Interviewer: The target is the head-tail adaptor protein from Sphingomonadales.

Target sequence: MSVRPLPAGRLRHEIAVKRQIRQPDGKGGYLTAWTTVATIRAEVTGLDGRESVMEKVMEGVSVFLFRVRWRRGLEIRASDQVRYAGLDLNVKGPSVDPDGRRRQLTFIAETASAQATS

Starting binder: SASSYNAERAAIIEKLVILRNSPIFREFLRERRGMDVADLSRERLERMSYERLARILEDFLDFLDRRDQ

A model of the two together, with the target as the first chain:
């Protein structure tokens, strides 16, 4: 069976997709900066149980499954980070459209243990 | 193209490998498919067609949808 469309009531959380983008520095060189490339609504499922995000962060690495509506031009890349509930999460592999029907994208992300929020 | 097909297949395998460690996914395997994680070793996943891998992921997402009731 194909996956159901994601009704708006299931997309309870706002997340920001952040990507390192190479930019001119104004001096003939380049710098790389984390840039928000999308702000979207998502369904979020904790993969290690239904523990709160705060408890998971304080106890170490937490892993989450994200589902968002498919949209032309929207892609979550393996190199991206996701800002969710005040946390930065590392994307683990690129997003997929699970049934190919352009209804949703799904991806997994986990807590970024070494990254400072700027 | 064959390159895009292989990339999508690999992305699903990577997700399923991560999901093998999730209690919720293990519950799904037992309740809906009569399986355990040994049936979905990385070696076995690497031998599956894209369509079969996608079906497992789709069925898991459907399982999550029904759990939210």
């Amino acid at each position: 069976m194909s996956v159901r469309p994601l009704p708006a009531g299931r997309l309870r959380h706002e997340i920001a997709v952040k990507r390192q983008i190479r930019q001119p520095d104004g001096k003939g060189g380049y710098l790389t900066a984390w840039t928000t490339v999308a702000t979207i609504r998502a369904e979020v499922t904790g993969l290690d149980g239904r523990e709160s995000v705060m408890e998971k962060v304080m106890e170490g690495v937490s892993v989450f499954l994200f589902r968002v509506r498919w949209r032309r031009g929207l892609e979550i890349r393996a190199s991206d980070q996701v800002r969710y509930a005040g946390l930065d999460l590392n994307v683990k592999g690129p997003s997929v459209d699970p049934d190919g029907r352009r209804r949703q994208l799904t991806f997994i992300a986990e807590t970024a243990s070494a990254q400072a929020t700027s | 193209s064959a390159s895009s097909y292989n990339a999508e297949r690999a992305a699903i395998i990577e997700k399923l490998v991560i999901l093998r460690n999730s209690p919720i996914f293990r519950e799904f395997l037992r309740e809906r498919r009569g399986m355990d994680v040994a049936d979905l070793s990385r070696e076995r996943l690497e031998r599956m067609s894209y369509e079969r891998l996608a079906r497992i992921l789709e069925d898991f997402l459907d399982f999550l949808d029904r759990r939210d009731q």

Designer: All structures and binding outcomes here are predictions from modeled interfaces, not measurements.

Interviewer: What does Lys15His do to the binder?

Designer: Predicted binding is much stronger, and this variant becomes the template. In helix 1, lysine lies against target Val96 and Ile108 and hydrogen-bonds to the Pro94 backbone. Histidine keeps the nonpolar contacts but bonds instead to target Thr106, including its backbone. A compact ring with polar nitrogens seems well suited to this partly nonpolar site.

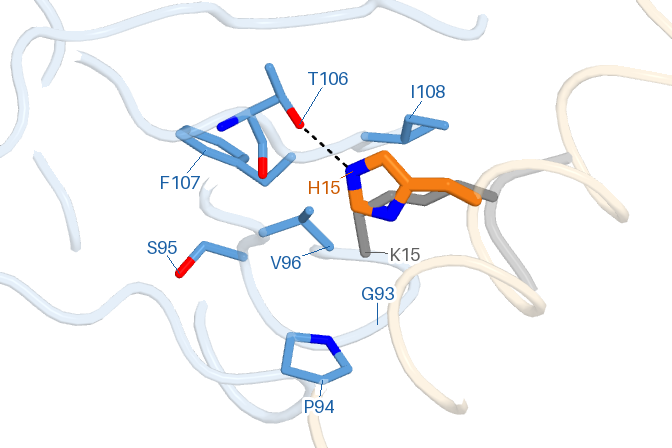
Lys15His near target Val96, Thr106 and Ile108, with the old side chain gray, the new one orange and target residues blue. In every panel, a dashed line is a polar contact in that particular model; a bond that most other predictions lack is treated as absent in the text.

Interviewer: And Leu64Ile, in helix 4?

Designer: It is predicted to be neutral, so the template stands. Both side chains rest against target Thr45, which apparently accepts either branching pattern.

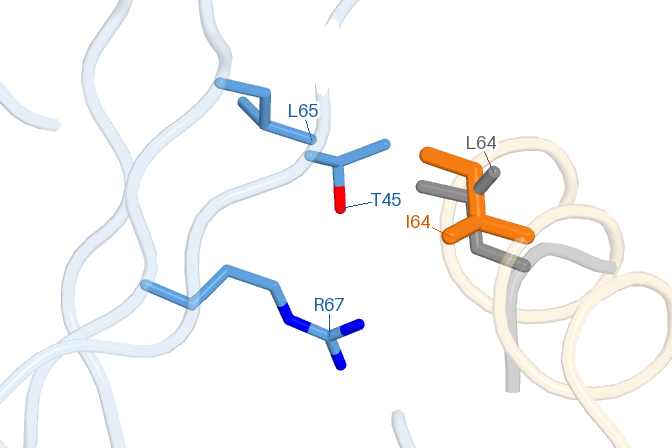
Leu64Ile near target Thr45, Leu65 and Arg67.

Interviewer: What about Leu19His/Pro23Ala/Arg55Gln/Leu57Phe?

Designer: It underperforms badly in silico. Binder position 19 now puts a polar ring against target Leu47 and Ile108, while Ala23 only grazes target Asp48. His15 loses its bonds to target Thr106, and Ser22 its bond to the Leu47 backbone. Those losses may outweigh new contacts, such as Phe57 reaching target Val96, but no single change can be blamed.

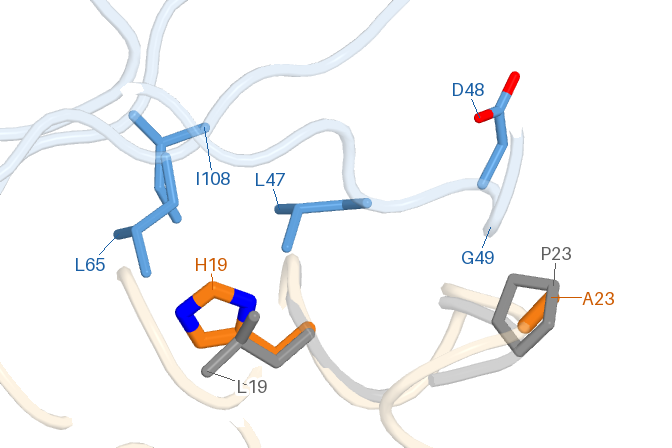
Leu19His and Pro23Ala near target Leu47, Asp48 and Ile108.

Interviewer: How does Phe60His/Leu61His/Arg66Thr/Arg67Tyr fare?

Designer: Predicted affinity is far lower, and the binder cannot be placed reliably. In the template, Leu61 touches target Val3, Arg67, Pro98 and Thr106, while the other changed positions contribute little direct contact. Making that leucine polar is one plausible cause.

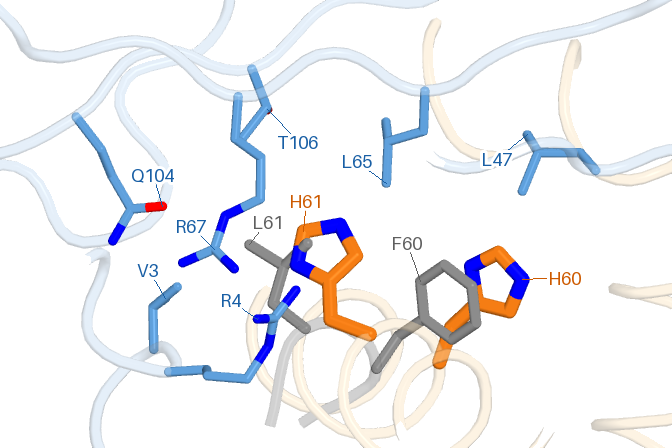
Leu61His and Phe60His near target Val3, Leu65, Arg67 and Thr106.

Interviewer: Take Ile18Leu/Asp62Pro/Asp65Glu/Arg67Lys.

Designer: Predicted binding is much weaker, with no dependable docking arrangement. The template's Ile18 meets target Lys92 and Ile108, and its Asp65 forms salt bridges with target Arg10 and Arg67. Proline could distort helix 4 and displace those bridges, though the changes aren't separated.

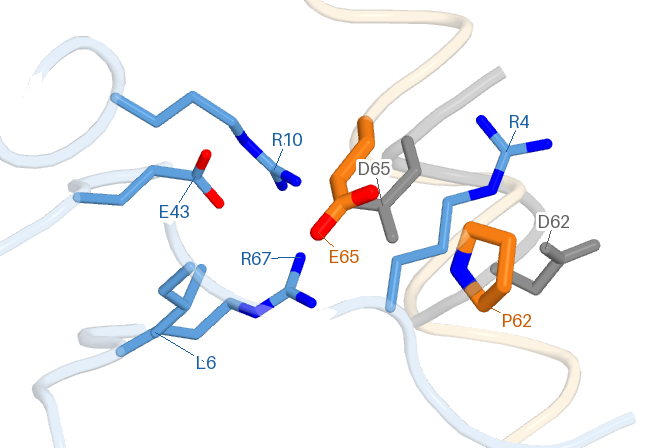
Asp65Glu and Asp62Pro laid onto the earlier design's pose, near target Arg4, Arg10 and Arg67.

Interviewer: What happens with Ile24Lys, in helix 2?

Designer: Predicted affinity is about the same, and the template stays. Isoleucine only brushes target Thr45 and Gly46, whereas lysine hydrogen-bonds to the Gly46 backbone. A bond at the rim may gain little because water competes for it.

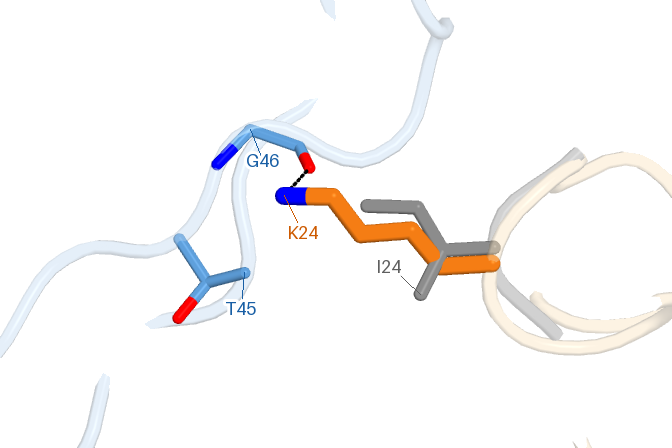
Ile24Lys near target Thr45 and Gly46.

Interviewer: And Ile12Phe/His15Ile/Leu57Trp/Arg67Gln?

Designer: The combination is expected to hurt greatly. The new aromatic rings reach more of the target, Phe12 adding Pro98 and Trp57 adding Leu65 and Thr106. However, Ile15 lacks histidine's bonds to Thr106, and binder Leu61 loses target Val3 and Pro98. The added bulk apparently doesn't compensate.

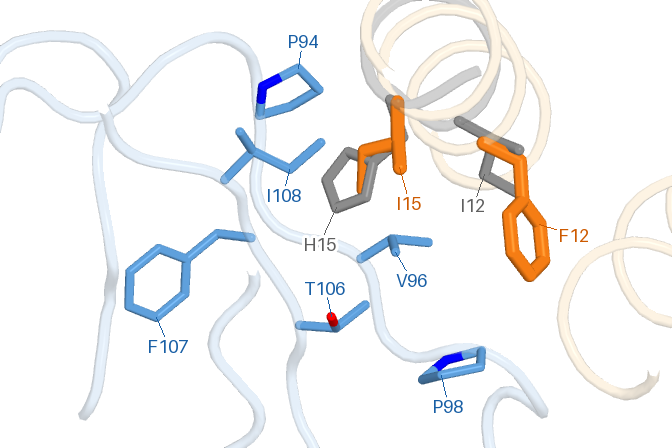
His15Ile and Ile12Phe near target Val96, Pro98, Thr106 and Ile108.

Interviewer: What does His15Leu do alone?

Designer: Predicted binding is weaker. Leucine still covers target Val96 and Ile108, but its side chain cannot hydrogen-bond to Thr106, and binder Leu61 also loses touch with that threonine. This suggests histidine supplies more than nonpolar surface.

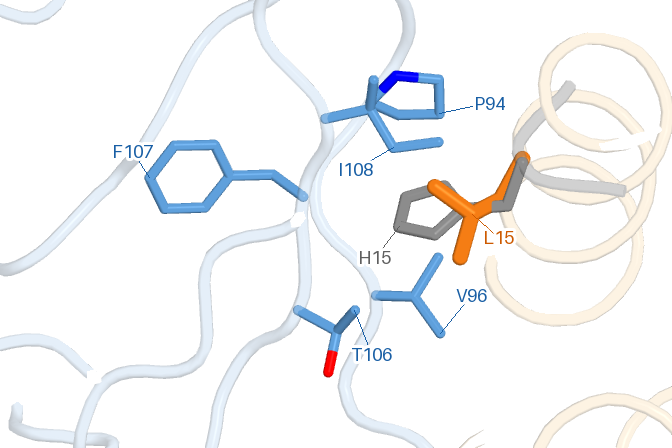
His15Leu near target Val96, Thr106 and Ile108.

Interviewer: How about Asp62Val, in helix 4?

Designer: It performs on a par with the template in silico and isn't kept. Aspartate skims target Arg4, while valine meets target Met1 and Val3, and binder Asp65 gains a salt bridge to Arg4. The target's N-terminal end may be too mobile to reward these contacts.

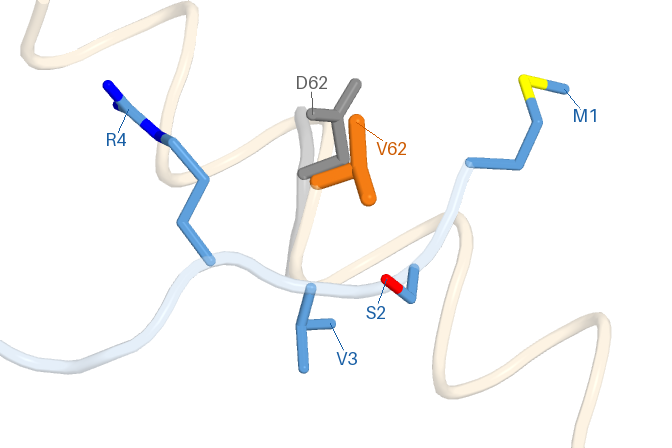
Asp62Val near target Met1, Val3 and Arg4.

Interviewer: What is the prediction for Leu19Lys?

Designer: It is predicted to be strongly deleterious, and the binder's placement becomes uncertain. Leu19, in helix 1, sits against target Leu47 and Ile108. Lysine would bring a charge between those hydrocarbon side chains, where giving up its surrounding water is probably costly.

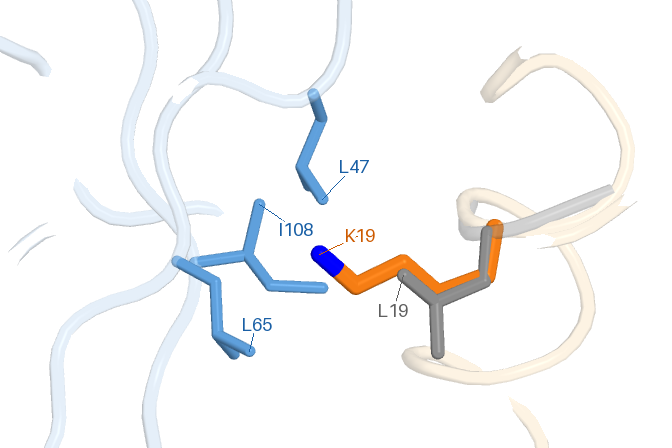
Leu19Lys laid onto the earlier design's pose, near target Leu47, Leu65 and Ile108.

Interviewer: And His15Trp?

Designer: It underperforms in silico. Tryptophan spreads onto target Lys92 and Phe107 and bonds to the Lys92 backbone. It still touches Thr106 but no longer bonds to it, and binder Ile18 loses target Ile108. The larger ring seems to displace better interactions than it creates.

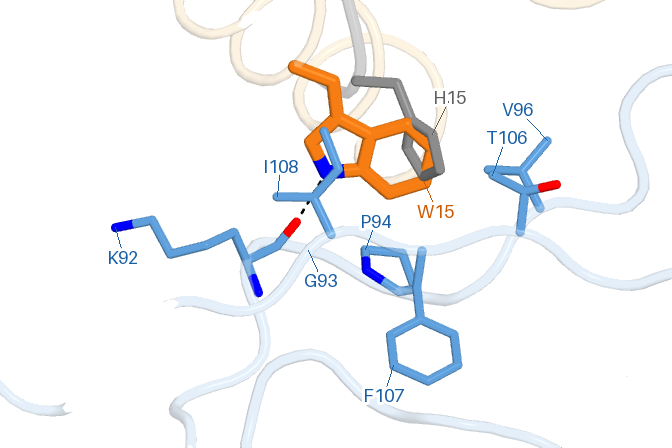
His15Trp near target Lys92, Thr106, Phe107 and Ile108.

Interviewer: What comes of Leu19Trp/Ile24Val/Leu64His/Arg66Asp?

Designer: Predicted affinity drops sharply, and no trustworthy complex emerges. The variant replaces both the leucine facing target Leu47 and Ile108 and the one facing target Thr45. Tryptophan might crowd the first site, but the individual effects are unknown.

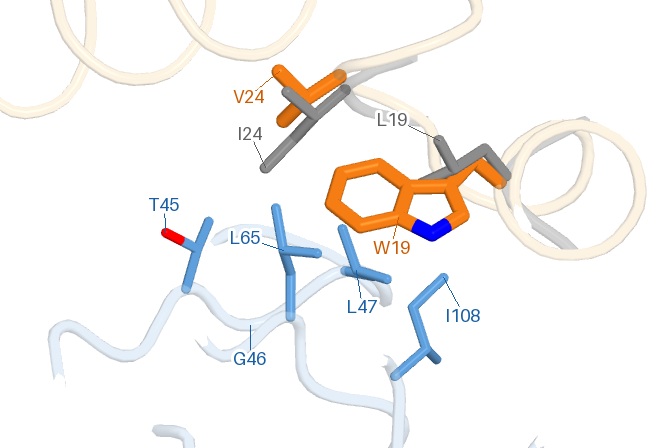
Leu19Trp and Ile24Val laid onto the earlier design's pose, near target Thr45, Leu47 and Ile108.

Interviewer: Consider Ile24Leu/Met48Phe/Arg55Gln/Glu58Met.

Designer: Predicted binding is essentially unchanged, so the template remains. In helix 4, Met58 keeps glutamate's contacts with target Val3 and Asp99 and adds Pro98. Binder Leu24 stays marginal, and neither Phe48 nor Gln55 engages the target consistently.

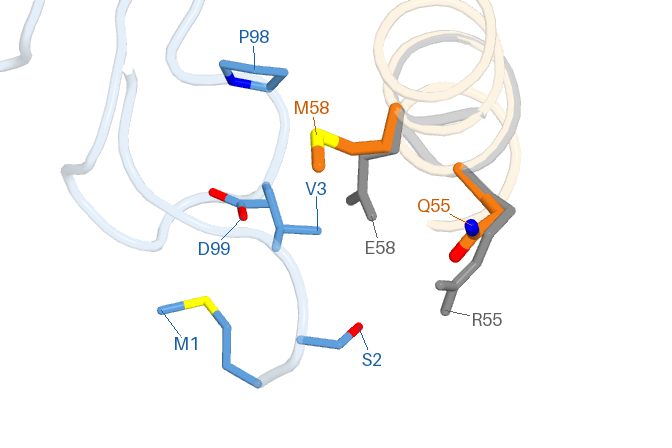
Glu58Met and Arg55Gln near target Met1, Val3, Pro98 and Asp99.

Interviewer: What about Ala11Met, in helix 1?

Designer: That is expected to hurt. Alanine and methionine both touch target Pro94, so the contacts don't explain the result. There may simply be little room for a longer side chain.

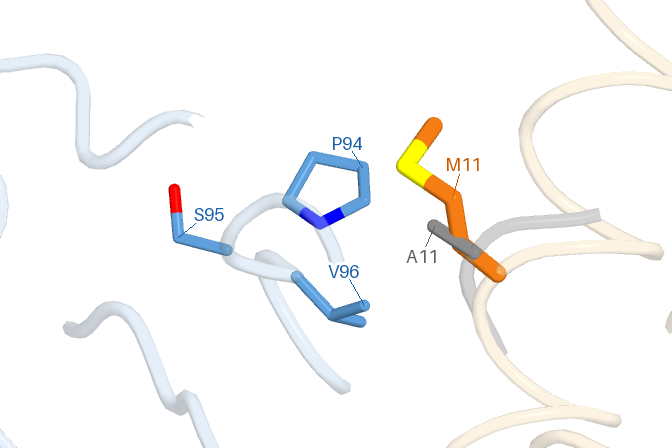
Ala11Met near target Pro94, Ser95 and Val96.

Interviewer: And Asp59Leu, in helix 4?

Designer: It is predicted to be neutral and isn't carried forward. Aspartate hardly reaches target Met1, and leucine finds no lasting partner. Neighboring binder Glu58 gains a bond to the target's Val3 backbone, but also sits near the like-charged Asp99.

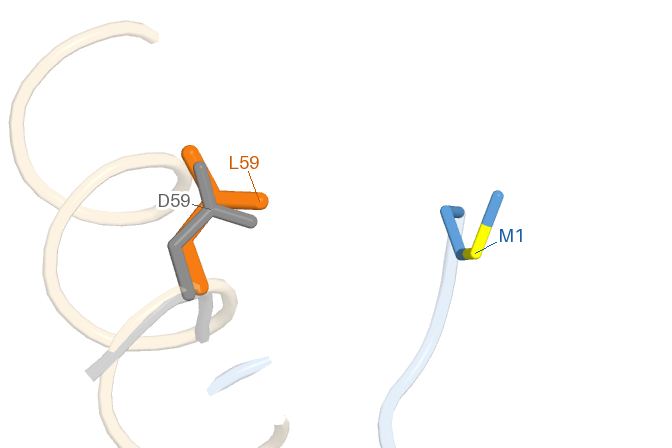
Asp59Leu near target Met1.

Interviewer: How does Ser22Asp turn out?

Designer: Predicted affinity is lower. Serine, in the loop after helix 1, hydrogen-bonds to the backbone of target Leu47. Aspartate keeps the contact but loses the bond, perhaps because its carboxylate cannot donate a hydrogen as serine's hydroxyl can.

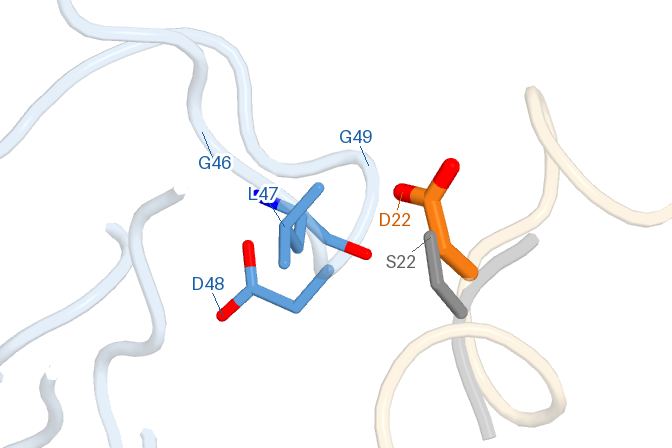
Ser22Asp near target Leu47 and Asp48.

Interviewer: What of Glu14Thr/Ile24Leu/Arg33Tyr/Glu58Met?

Designer: It outperforms the template in silico and replaces it. Met58 lies against target Pro98 and Asp99, removing a negative charge beside that aspartate. Thr14 grazes target Lys92 and Gly93, binder Pro23 gains target Gly49, Leu24 remains marginal, and Tyr33 has no steady partner. Leu24 and Met58 also appear in the earlier neutral combination, so the source of the gain is unclear.

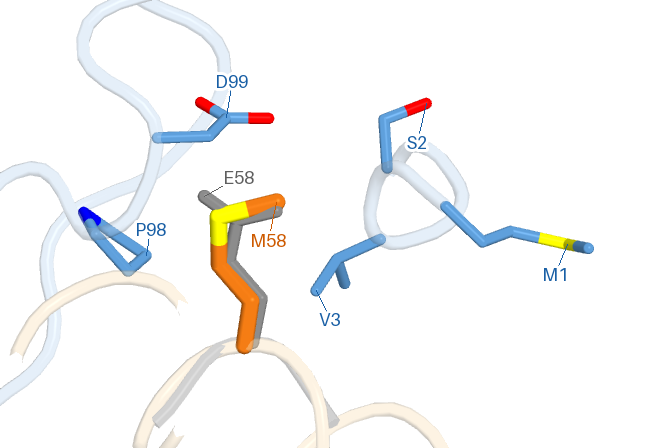
Glu58Met near target Val3, Pro98 and Asp99.

Interviewer: And Tyr50Asn/Ala54Met/Leu61Gln/Asp65His?

Designer: Predicted binding is far weaker than the new template's, and the binding geometry is unresolved. The variant gives up Leu61's hydrocarbon contact with target Arg67, Pro98 and Thr106, plus Asp65's salt bridges to target Arg10 and Arg67. Either loss could loosen helix 4.

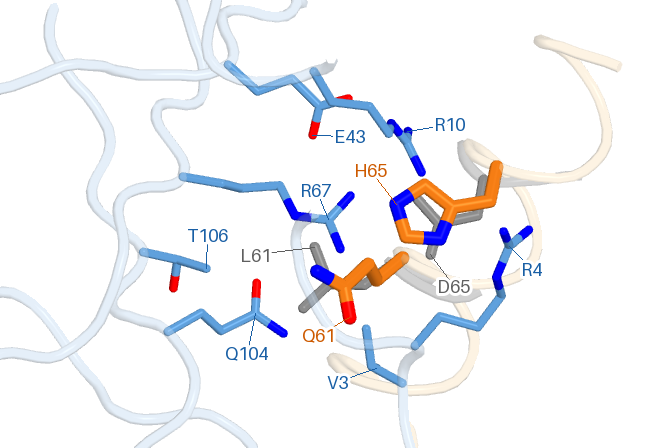
Leu61Gln and Asp65His laid onto the earlier design's pose, near target Arg10, Arg67 and Thr106.

Interviewer: What does Ala11Val/His15Gln/Ile18Val/Leu61Ser do?

Designer: It is predicted to be highly deleterious, leaving no reliable placement. It replaces the histidine bonded to target Thr106, shortens the isoleucine against target Lys92 and Ile108, and makes binder position 61 small and polar. Helices 1 and 4 may both lose their hold.

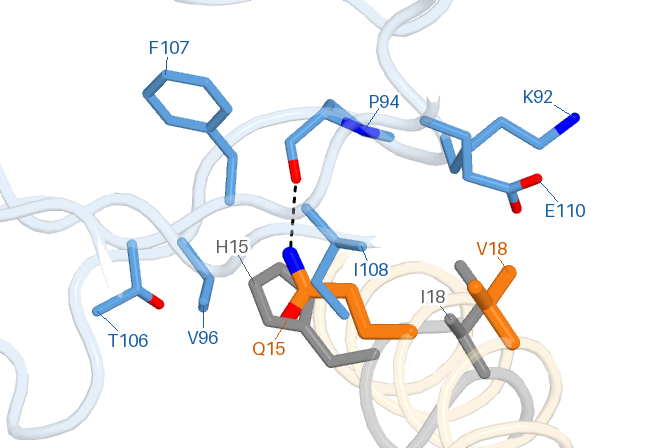
His15Gln and Ile18Val near target Lys92, Val96, Thr106 and Ile108.

Interviewer: Which design is best overall?

Designer: The one carrying Glu14Thr/Lys15His/Ile24Leu/Arg33Tyr/Glu58Met, with a confidently modeled interface and much stronger predicted binding than the start.

Its sequence: SASSYNAERAAIITHLVILRNSPLFREFLRERYGMDVADLSRERLERMSYERLARILMDFLDFLDRRDQ

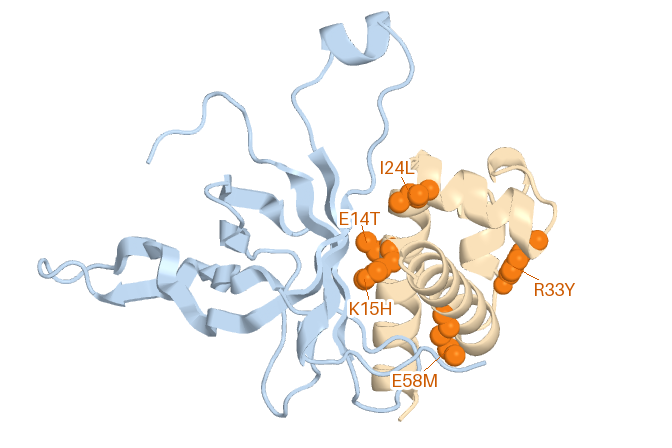
The whole final complex, with the target pale blue, the binder pale orange and side chains that differ from the start as orange spheres.

Interviewer: What does this target want from a binder?

Designer: The predictions favor histidine at binder position 15, bonding to target Thr106 while covering Val96 and Ile108. Lysine, leucine and tryptophan all do worse there. They also favor nonpolar Leu19 against target Leu47 and Ile108, Ser22's hydroxyl beside the Leu47 backbone, and a small residue at 11.

Binder Ile18 and Leu61 supply further nonpolar contact, and Asp65 pairs with target Arg10 and Arg67, though these positions change only in combinations. Binder positions 24, 59, 62 and 64 tolerate the substitutions tried singly.

The predictions argue against a charge at 19 or 22 and extra bulk at 11 or 15, and more tentatively against polar residues at 61 or proline within helix 4.